Researcher: A lone tyrosine sits on a helix in a site otherwise made of strands and loops. The target is a PRC-barrel domain-containing protein from Thermoplasma, and the binder is a nanobody, numbered sequentially rather than by an antibody scheme.

Target sequence: MSSFEAYTIENLRGKYVYTNKGIFVGQVSDVILDFDNNVVHGLFIAKTNEKLVKDGDPISIPYNYVRSIGDIIILKSFPDLMHI

Starting nanobody: QVQLVESGGGLVQAGGSLRLSCAASGRTSSINIMGWFRQAPGKEREIVGAINWRIGSTYYADSVRGRVTISRDYAQNTVYLQMNSLKPEDTAVYYCAASNNPWLVYARYAGEYDYWGQGTQVTVSS

This is the structural model for those sequences.
Amino acid sequence: MSSFEAYTIENLRGKYVYTNKGIFVGQVSDVILDFDNNVVHGLFIAKTNEKLVKDGDPISIPYNYVRSIGDIIILKSFPDLMHI
Amino acid sequence: QVQLVESGGGLVQAGGSLRLSCAASGRTSSINIMGWFRQAPGKEREIVGAINWRIGSTYYADSVRGRVTISRDYAQNTVYLQMNSLKPEDTAVYYCAASNNPWLVYARYAGEYDYWGQGTQVTVSS
Repeated sequence: MSSFEAYTIENLRGKYVYTNKGIFVGQVSDVILDFDNNVVHGLFIAKTNEKLVKDGDPISIPYNYVRSIGDIIILKSFPDLMHI
Repeated sequence: QVQLVESGGGLVQAGGSLRLSCAASGRTSSINIMGWFRQAPGKEREIVGAINWRIGSTYYADSVRGRVTISRDYAQNTVYLQMNSLKPEDTAVYYCAASNNPWLVYARYAGEYDYWGQGTQVTVSS
């Protein structure tokens, strides 16, 4: 039986994030909270892969786009943030 | 649908101040970022500044450094652009814009904005 595993903000920070196609996005810098609903709103990525995000600008990954969290984070999908 | 209405434009002397307002209506709960752009005759539309509604952070273009402040009235879904120490070069049509893309932290490009106001003229006389 596996033990309960809890995810904290500290456990998320620094994790490598990949798209559903295995393309590196960036490392989690921080977590953005939605205090009105007491939920995680998004994962803040201060420096992004310039092949995915115009100019390597920071993004906030909406938490509902996270597919899995383990040693790395894998996303469900990734939008076009280059042609903006 | 989101509708944006700017107000507060007009004629002002160089060195003066002006406050622009942008009232948002409709499906405003989806707004992530509110921005101010301006377009002078013969020039491209350029960012003035923006505020992220979720994070509360602000961004300002270098051309207005230290002379503008963006604030919000969350209860009235209104964003303000306070402009001080105005110069003739600030003469332009000023546009309010909104982005509902939750991935963006900064929205400094016009293509990142989904909704636009009709604009308000600011004229700064020398």

How do they meet?

Modeller: Mostly through the nanobody's CDR3 loop, whose Trp103 lies against that tyrosine, the target's Tyr65. Every structure and binding effect here is a computed prediction, not a measurement. Each step modifies the running best and is compared with it.

Researcher: What does p.Tyr106Arg do in CDR3?

Modeller: Predicted affinity rises. Tyrosine rests against the target's Pro58; arginine keeps that contact and adds a salt bridge to the target's Asp57. A positive charge seems to suit this acidic loop, and the variant becomes the running best.

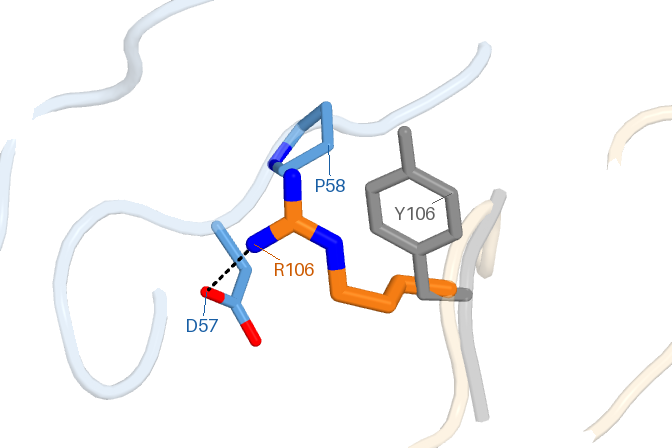
p.Tyr106Arg with target Asp57 and Pro58, showing the old side chain in gray, the new in orange and target residues in blue. These views use one predicted model apiece and draw its polar contacts as dashes; the text follows the consensus of the predictions, so the two can differ.

Researcher: And p.Val105Arg, next door?

Modeller: It is predicted to destabilize the complex severely. Valine nestles against the target's Phe44, Pro58, Ile59 and Ser60, while the arginine variant has no reliable placement. This largely nonpolar patch probably accommodates a long, charged side chain poorly. Valine stays.

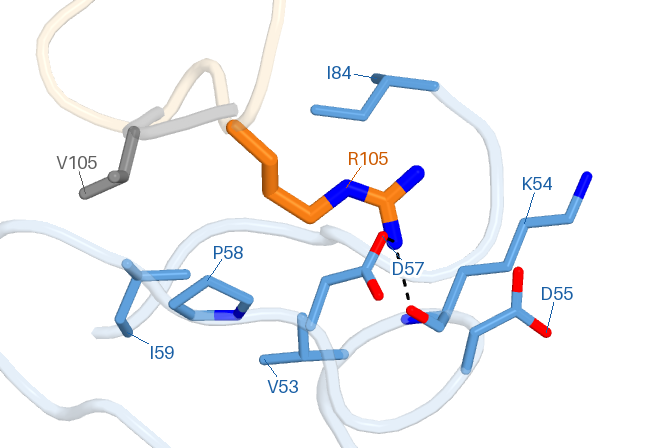
p.Val105Arg with target residues including Asp55, Asp57, Pro58 and Ile59.

Researcher: What about p.Trp103Thr?

Modeller: Predicted affinity falls sharply. Tryptophan spreads across the target's Ile59, Ile61, Pro62, Tyr65, Leu75, Phe78, Pro79 and Leu81. Threonine preserves the backbone hydrogen bond to target Ser60, but of that hydrophobic surface it reaches only Ile59 and Pro79. The lost coverage likely explains the drop, and tryptophan is retained.

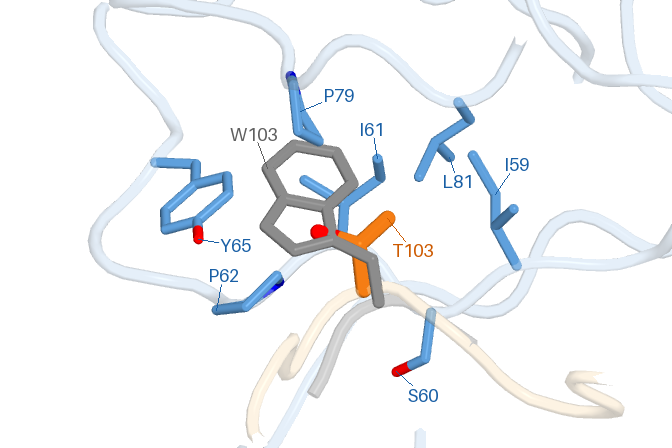
p.Trp103Thr with target residues including Ile59, Ser60, Tyr65 and Pro79.

Researcher: How does the CDR3 pair p.Asn101Phe + p.Tyr109His fare?

Modeller: The predicted effect is negative, so neither is kept. Asparagine only grazes target Leu81, whereas phenylalanine settles against Pro79, Leu81 and Ile84. Histidine, like tyrosine, leans on target Lys54 and hydrogen-bonds to Asp55. These contacts don't explain the decline, and neither mutation can be singled out.

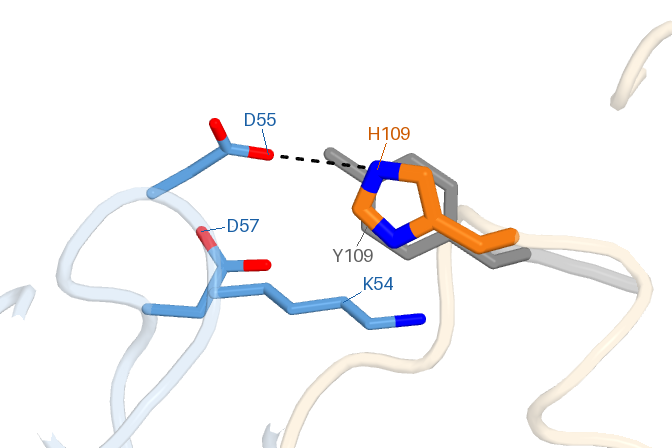
p.Tyr109His with target Lys54, Asp55 and Asp57.

Researcher: What happens with p.Pro102Gly?

Modeller: Predicted affinity drops steeply. The binder's proline sits against the target's Pro62, and with glycine the docking becomes uncertain. Proline offers a nonpolar ring and restrains the backbone just before Trp103; losing either could matter. The running best stands.

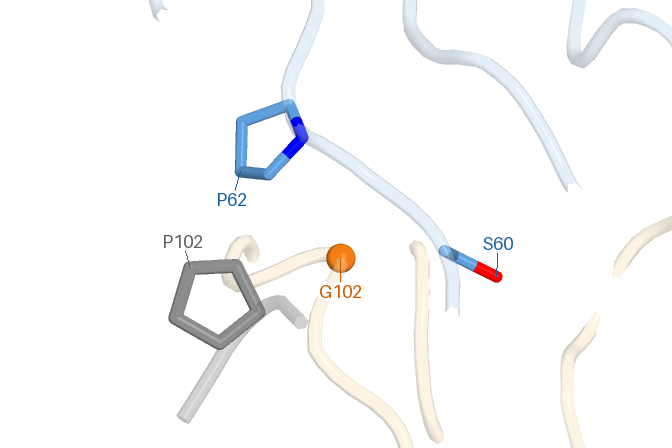
p.Pro102Gly with target Ser60 and Pro62.

Researcher: Further along CDR3, p.Glu112Val?

Modeller: The predicted effect is essentially neutral. Both side chains touch the target's terminal Ile84, suggesting that this contact needs no charge and gains little from a more hydrophobic partner. Glutamate remains.

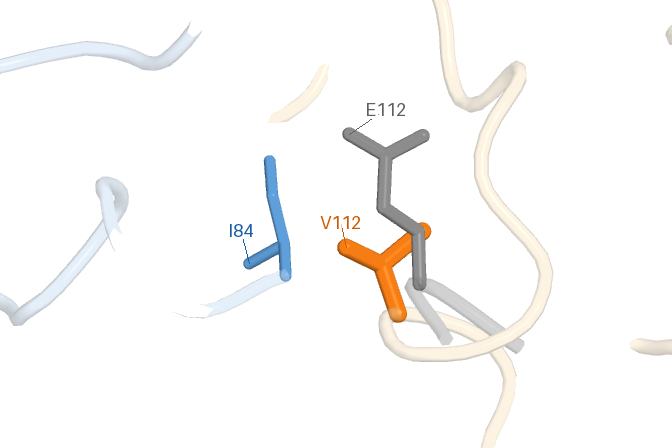
p.Glu112Val with target Ile84.

Researcher: And p.Arg108Lys + p.Glu112Gly?

Modeller: Together they are predicted to stabilize the complex, and both enter the running best. Lysine retains arginine's salt bridges to target Asp55 and Asp57. Glycine only brushes target Ile84, and the binder's Ile55, in CDR2, loses touch with target Ile32. The contacts don't account for the gain. Removing a negative charge near an acidic loop might help, but p.Glu112Val does that too without benefit, so the credit stays with the pair.

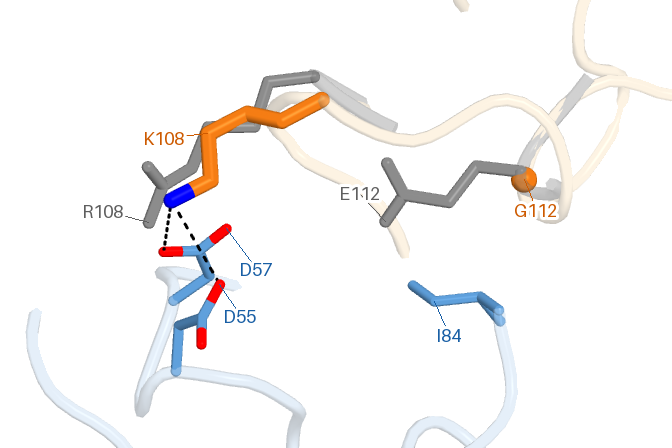
p.Arg108Lys + p.Glu112Gly with target Asp55, Asp57 and Ile84.

Researcher: What if that lysine changes, with p.Lys108Asn?

Modeller: The predicted effect is strongly negative. Lysine pairs with target Asp55 and Asp57, but the asparagine variant finds no dependable binding position. Shorter and neutral, asparagine cannot form salt bridges, which suggests a need for the long, positive side chain that lysine and arginine share. Lysine stays.

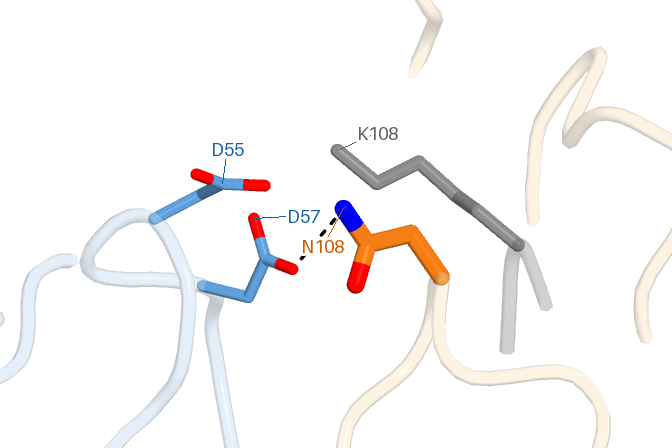
p.Lys108Asn with target Asp55 and Asp57.

Researcher: How about p.Val105Phe + p.Gly111Asn?

Modeller: Predicted affinity falls a long way, and both are dropped. Phenylalanine still meets target Phe44, Pro58 and Ile59 but loses valine's contact with Ser60. At position 111, asparagine skims target Ile84 just as glycine does. The ring may be too bulky, consistent with the result for arginine at 105, though the two mutations aren't separated.

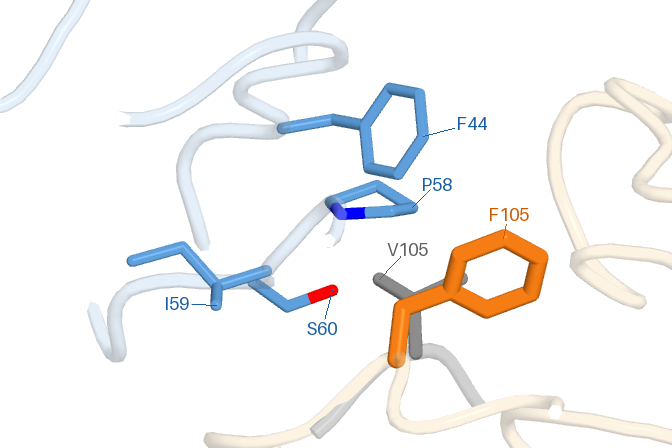
p.Val105Phe with target Phe44, Pro58, Ile59 and Ser60.

Researcher: What does p.Tyr109Val give?

Modeller: A large loss of predicted affinity. Tyrosine lies along target Lys54 and Asp55 and hydrogen-bonds to the aspartate; with valine, the binder cannot be placed with confidence. Valine lacks both the reach and the polar group, which probably matter against this charged loop. Tyrosine is kept.

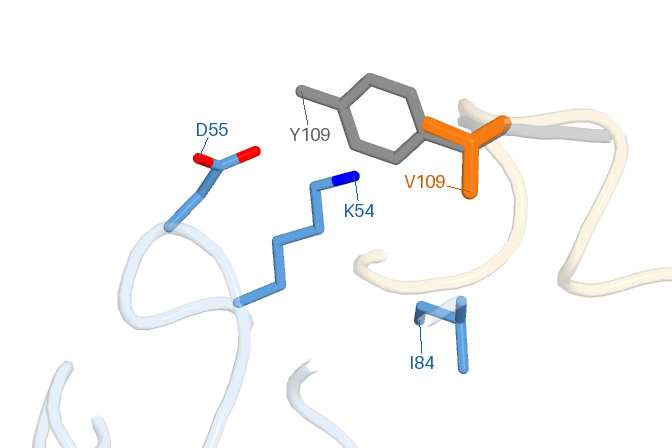
p.Tyr109Val laid onto the earlier design's pose, with target Lys54, Asp55 and Ile84.

Researcher: And p.Pro102Arg + p.Tyr109His?

Modeller: The pair is predicted to destabilize the complex greatly and is set aside. No trustworthy arrangement replaces proline's contact with target Pro62 or tyrosine's with Lys54 and Asp55. Histidine can make that hydrogen bond in the earlier pairing, so losing proline is a plausible cause, but either mutation could contribute.

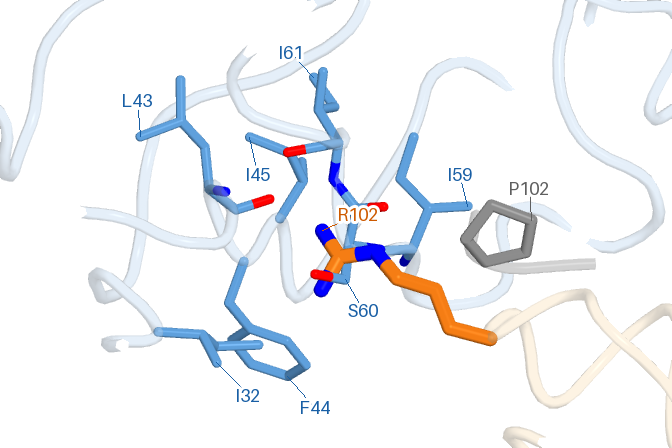
p.Pro102Arg laid onto the earlier design's pose, with target residues including Phe44, Ile59, Ser60 and Ile61.

Researcher: Back at position 103, what about p.Trp103Val?

Modeller: Predicted affinity plunges. Tryptophan's fit against the target surface around Ile61, Tyr65 and Phe78 gives way to an unresolved binding mode. Valine is nonpolar but about as small as threonine, so hydrophobicity alone seems insufficient. The running best is unchanged.

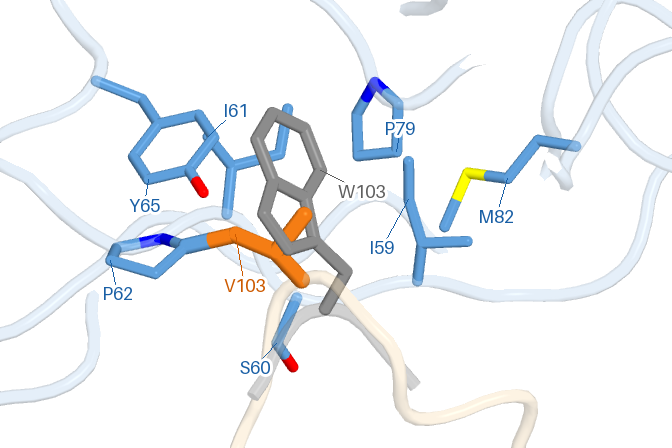
p.Trp103Val with target residues including Ile61, Pro62, Tyr65 and Pro79.

Researcher: And p.Trp103Leu + p.Gly111Arg?

Modeller: The predicted effect is heavily negative, and neither carries forward. The interface becomes too uncertain to describe, both at tryptophan's hydrophobic patch and where glycine grazes target Ile84. Leucine lacks the broad, flat ring, which fits the other results at 103, although arginine may share the blame.

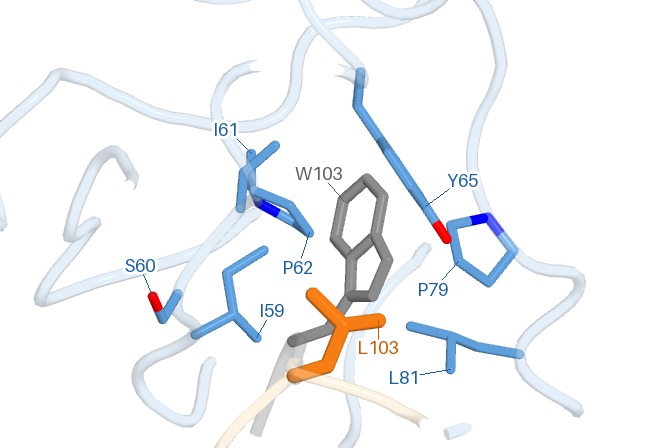
p.Trp103Leu with target residues including Ile61, Tyr65, Pro79 and Leu81.

Researcher: What does p.Ala107Gly do, in the middle of CDR3?

Modeller: It is predicted to stabilize the complex and joins the running best. Neither residue contacts the target consistently, but other contacts change. The binder's Ile55 regains target Ile32, and its Tyr109 reaches target Ile84. Meanwhile its Trp103 loses target Leu75, and its Lys108 gives up the salt bridge to target Asp55. Glycine's backbone freedom may let the loop settle more comfortably, though that is an inference.

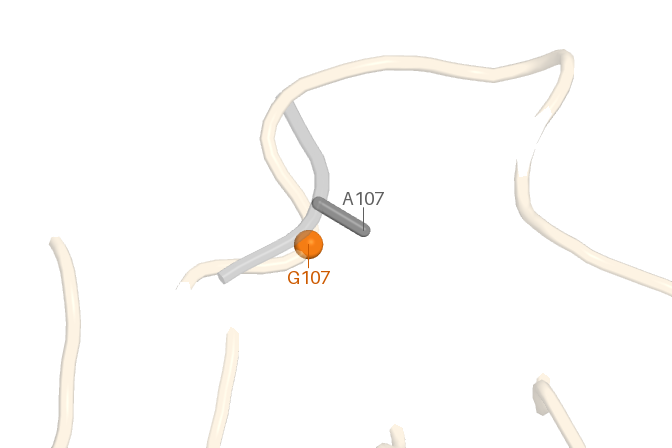
p.Ala107Gly, with no target residue close enough to be drawn.

Researcher: How does p.Leu104Phe + p.Tyr109Leu compare?

Modeller: Predicted affinity is far lower, so both are discarded. In the running best, Leu104 lightly touches target Leu81 and Ile84, while Tyr109 meets target Lys54 and Ile84 and hydrogen-bonds to Asp55. The variant has no convincing docked position. Leucine at 109, like valine, has no side-chain hydrogen bond to offer, but phenylalanine's part is unknown.

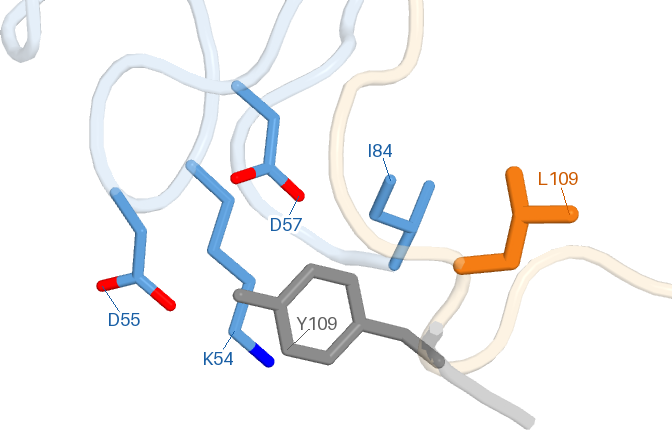
p.Tyr109Leu laid onto the earlier design's pose, with target Lys54, Asp55, Asp57 and Ile84.

Researcher: What about p.Arg106Asn?

Modeller: It is predicted to destabilize the complex substantially. Arginine's salt bridge to target Asp57 becomes a hydrogen bond; asparagine also touches Asp57 and Pro58, with a backbone hydrogen bond to the proline. The binder shifts: its Asn101 gains target His41 and Pro62, and its Leu104 forms a backbone hydrogen bond with target Ser60. In CDR2, however, Arg54 loses target His41 and Ile55 loses target Ile32. The new contacts apparently cannot replace the charge pairing and the earlier fit, so arginine stays.

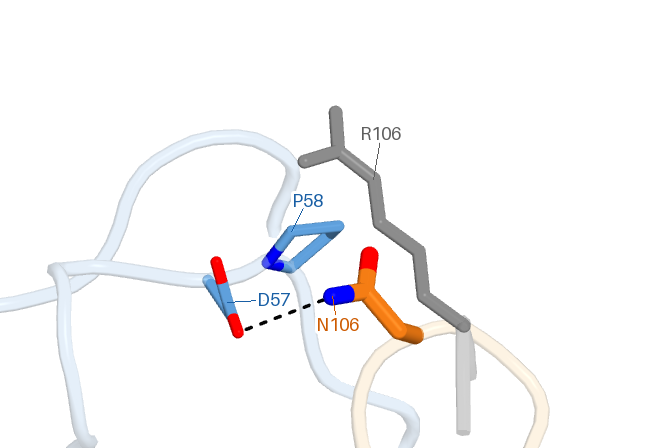
p.Arg106Asn with target Asp57 and Pro58.

Researcher: And p.Ile55Asp + p.Pro102Asn, across CDR2 and CDR3?

Modeller: The predicted effect is very negative, and neither is adopted. The binder's isoleucine rests on target Ile32 and its proline on target Pro62; the variant's orientation is unreliable. Both mutations put polar groups at nonpolar contacts, a plausible cost that can't be divided between them.

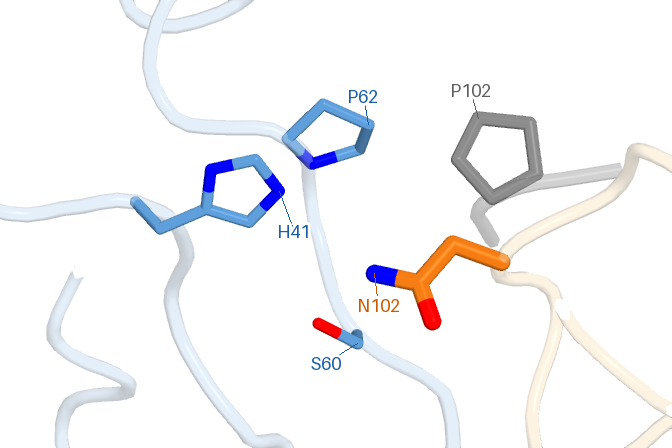
p.Pro102Asn laid onto the earlier design's pose, with target His41, Ser60 and Pro62.

Researcher: Which design is best overall?

Modeller: The one carrying p.Tyr106Arg + p.Ala107Gly + p.Arg108Lys + p.Glu112Gly. Its predicted affinity is far above the starting nanobody's, and its interface is modelled with confidence.

Final sequence: QVQLVESGGGLVQAGGSLRLSCAASGRTSSINIMGWFRQAPGKEREIVGAINWRIGSTYYADSVRGRVTISRDYAQNTVYLQMNSLKPEDTAVYYCAASNNPWLVRGKYAGGYDYWGQGTQVTVSS

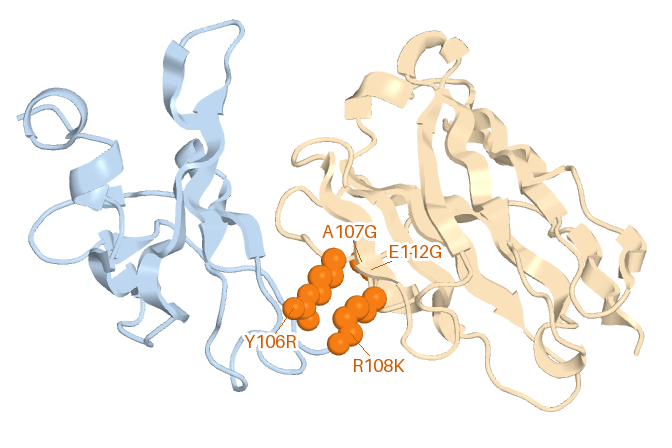
The whole final complex, with the target pale blue, the binder pale orange and side chains that differ from the start as orange spheres.

Researcher: So what does this target want from a binder?

Modeller: The predictions favor a hydrophobic core beside positive charges. On the binder, that means a large aromatic Trp103 covering the target patch around Tyr65, with its backbone bonded to Ser60. Flanking it are a rigid Pro102 against target Pro62 and a compact, nonpolar Val105 against target Phe44 and Pro58.

The target's acidic loop favors long, positive side chains at binder positions 106 and 108, both pairing with Asp57, and a hydrogen-bonding ring such as Tyr109 facing Asp55. Glycine is favored at 107, while 112 tolerates varied side chains. In CDR2, Arg54 hydrogen-bonds to target His41 and Ile55 meets target Ile32, though neither is changed alone.

The predictions argue against shrinking 103, replacing Pro102, putting charge or probably bulk at 105, using a short neutral residue at 106 or 108, and placing an aliphatic side chain at 109.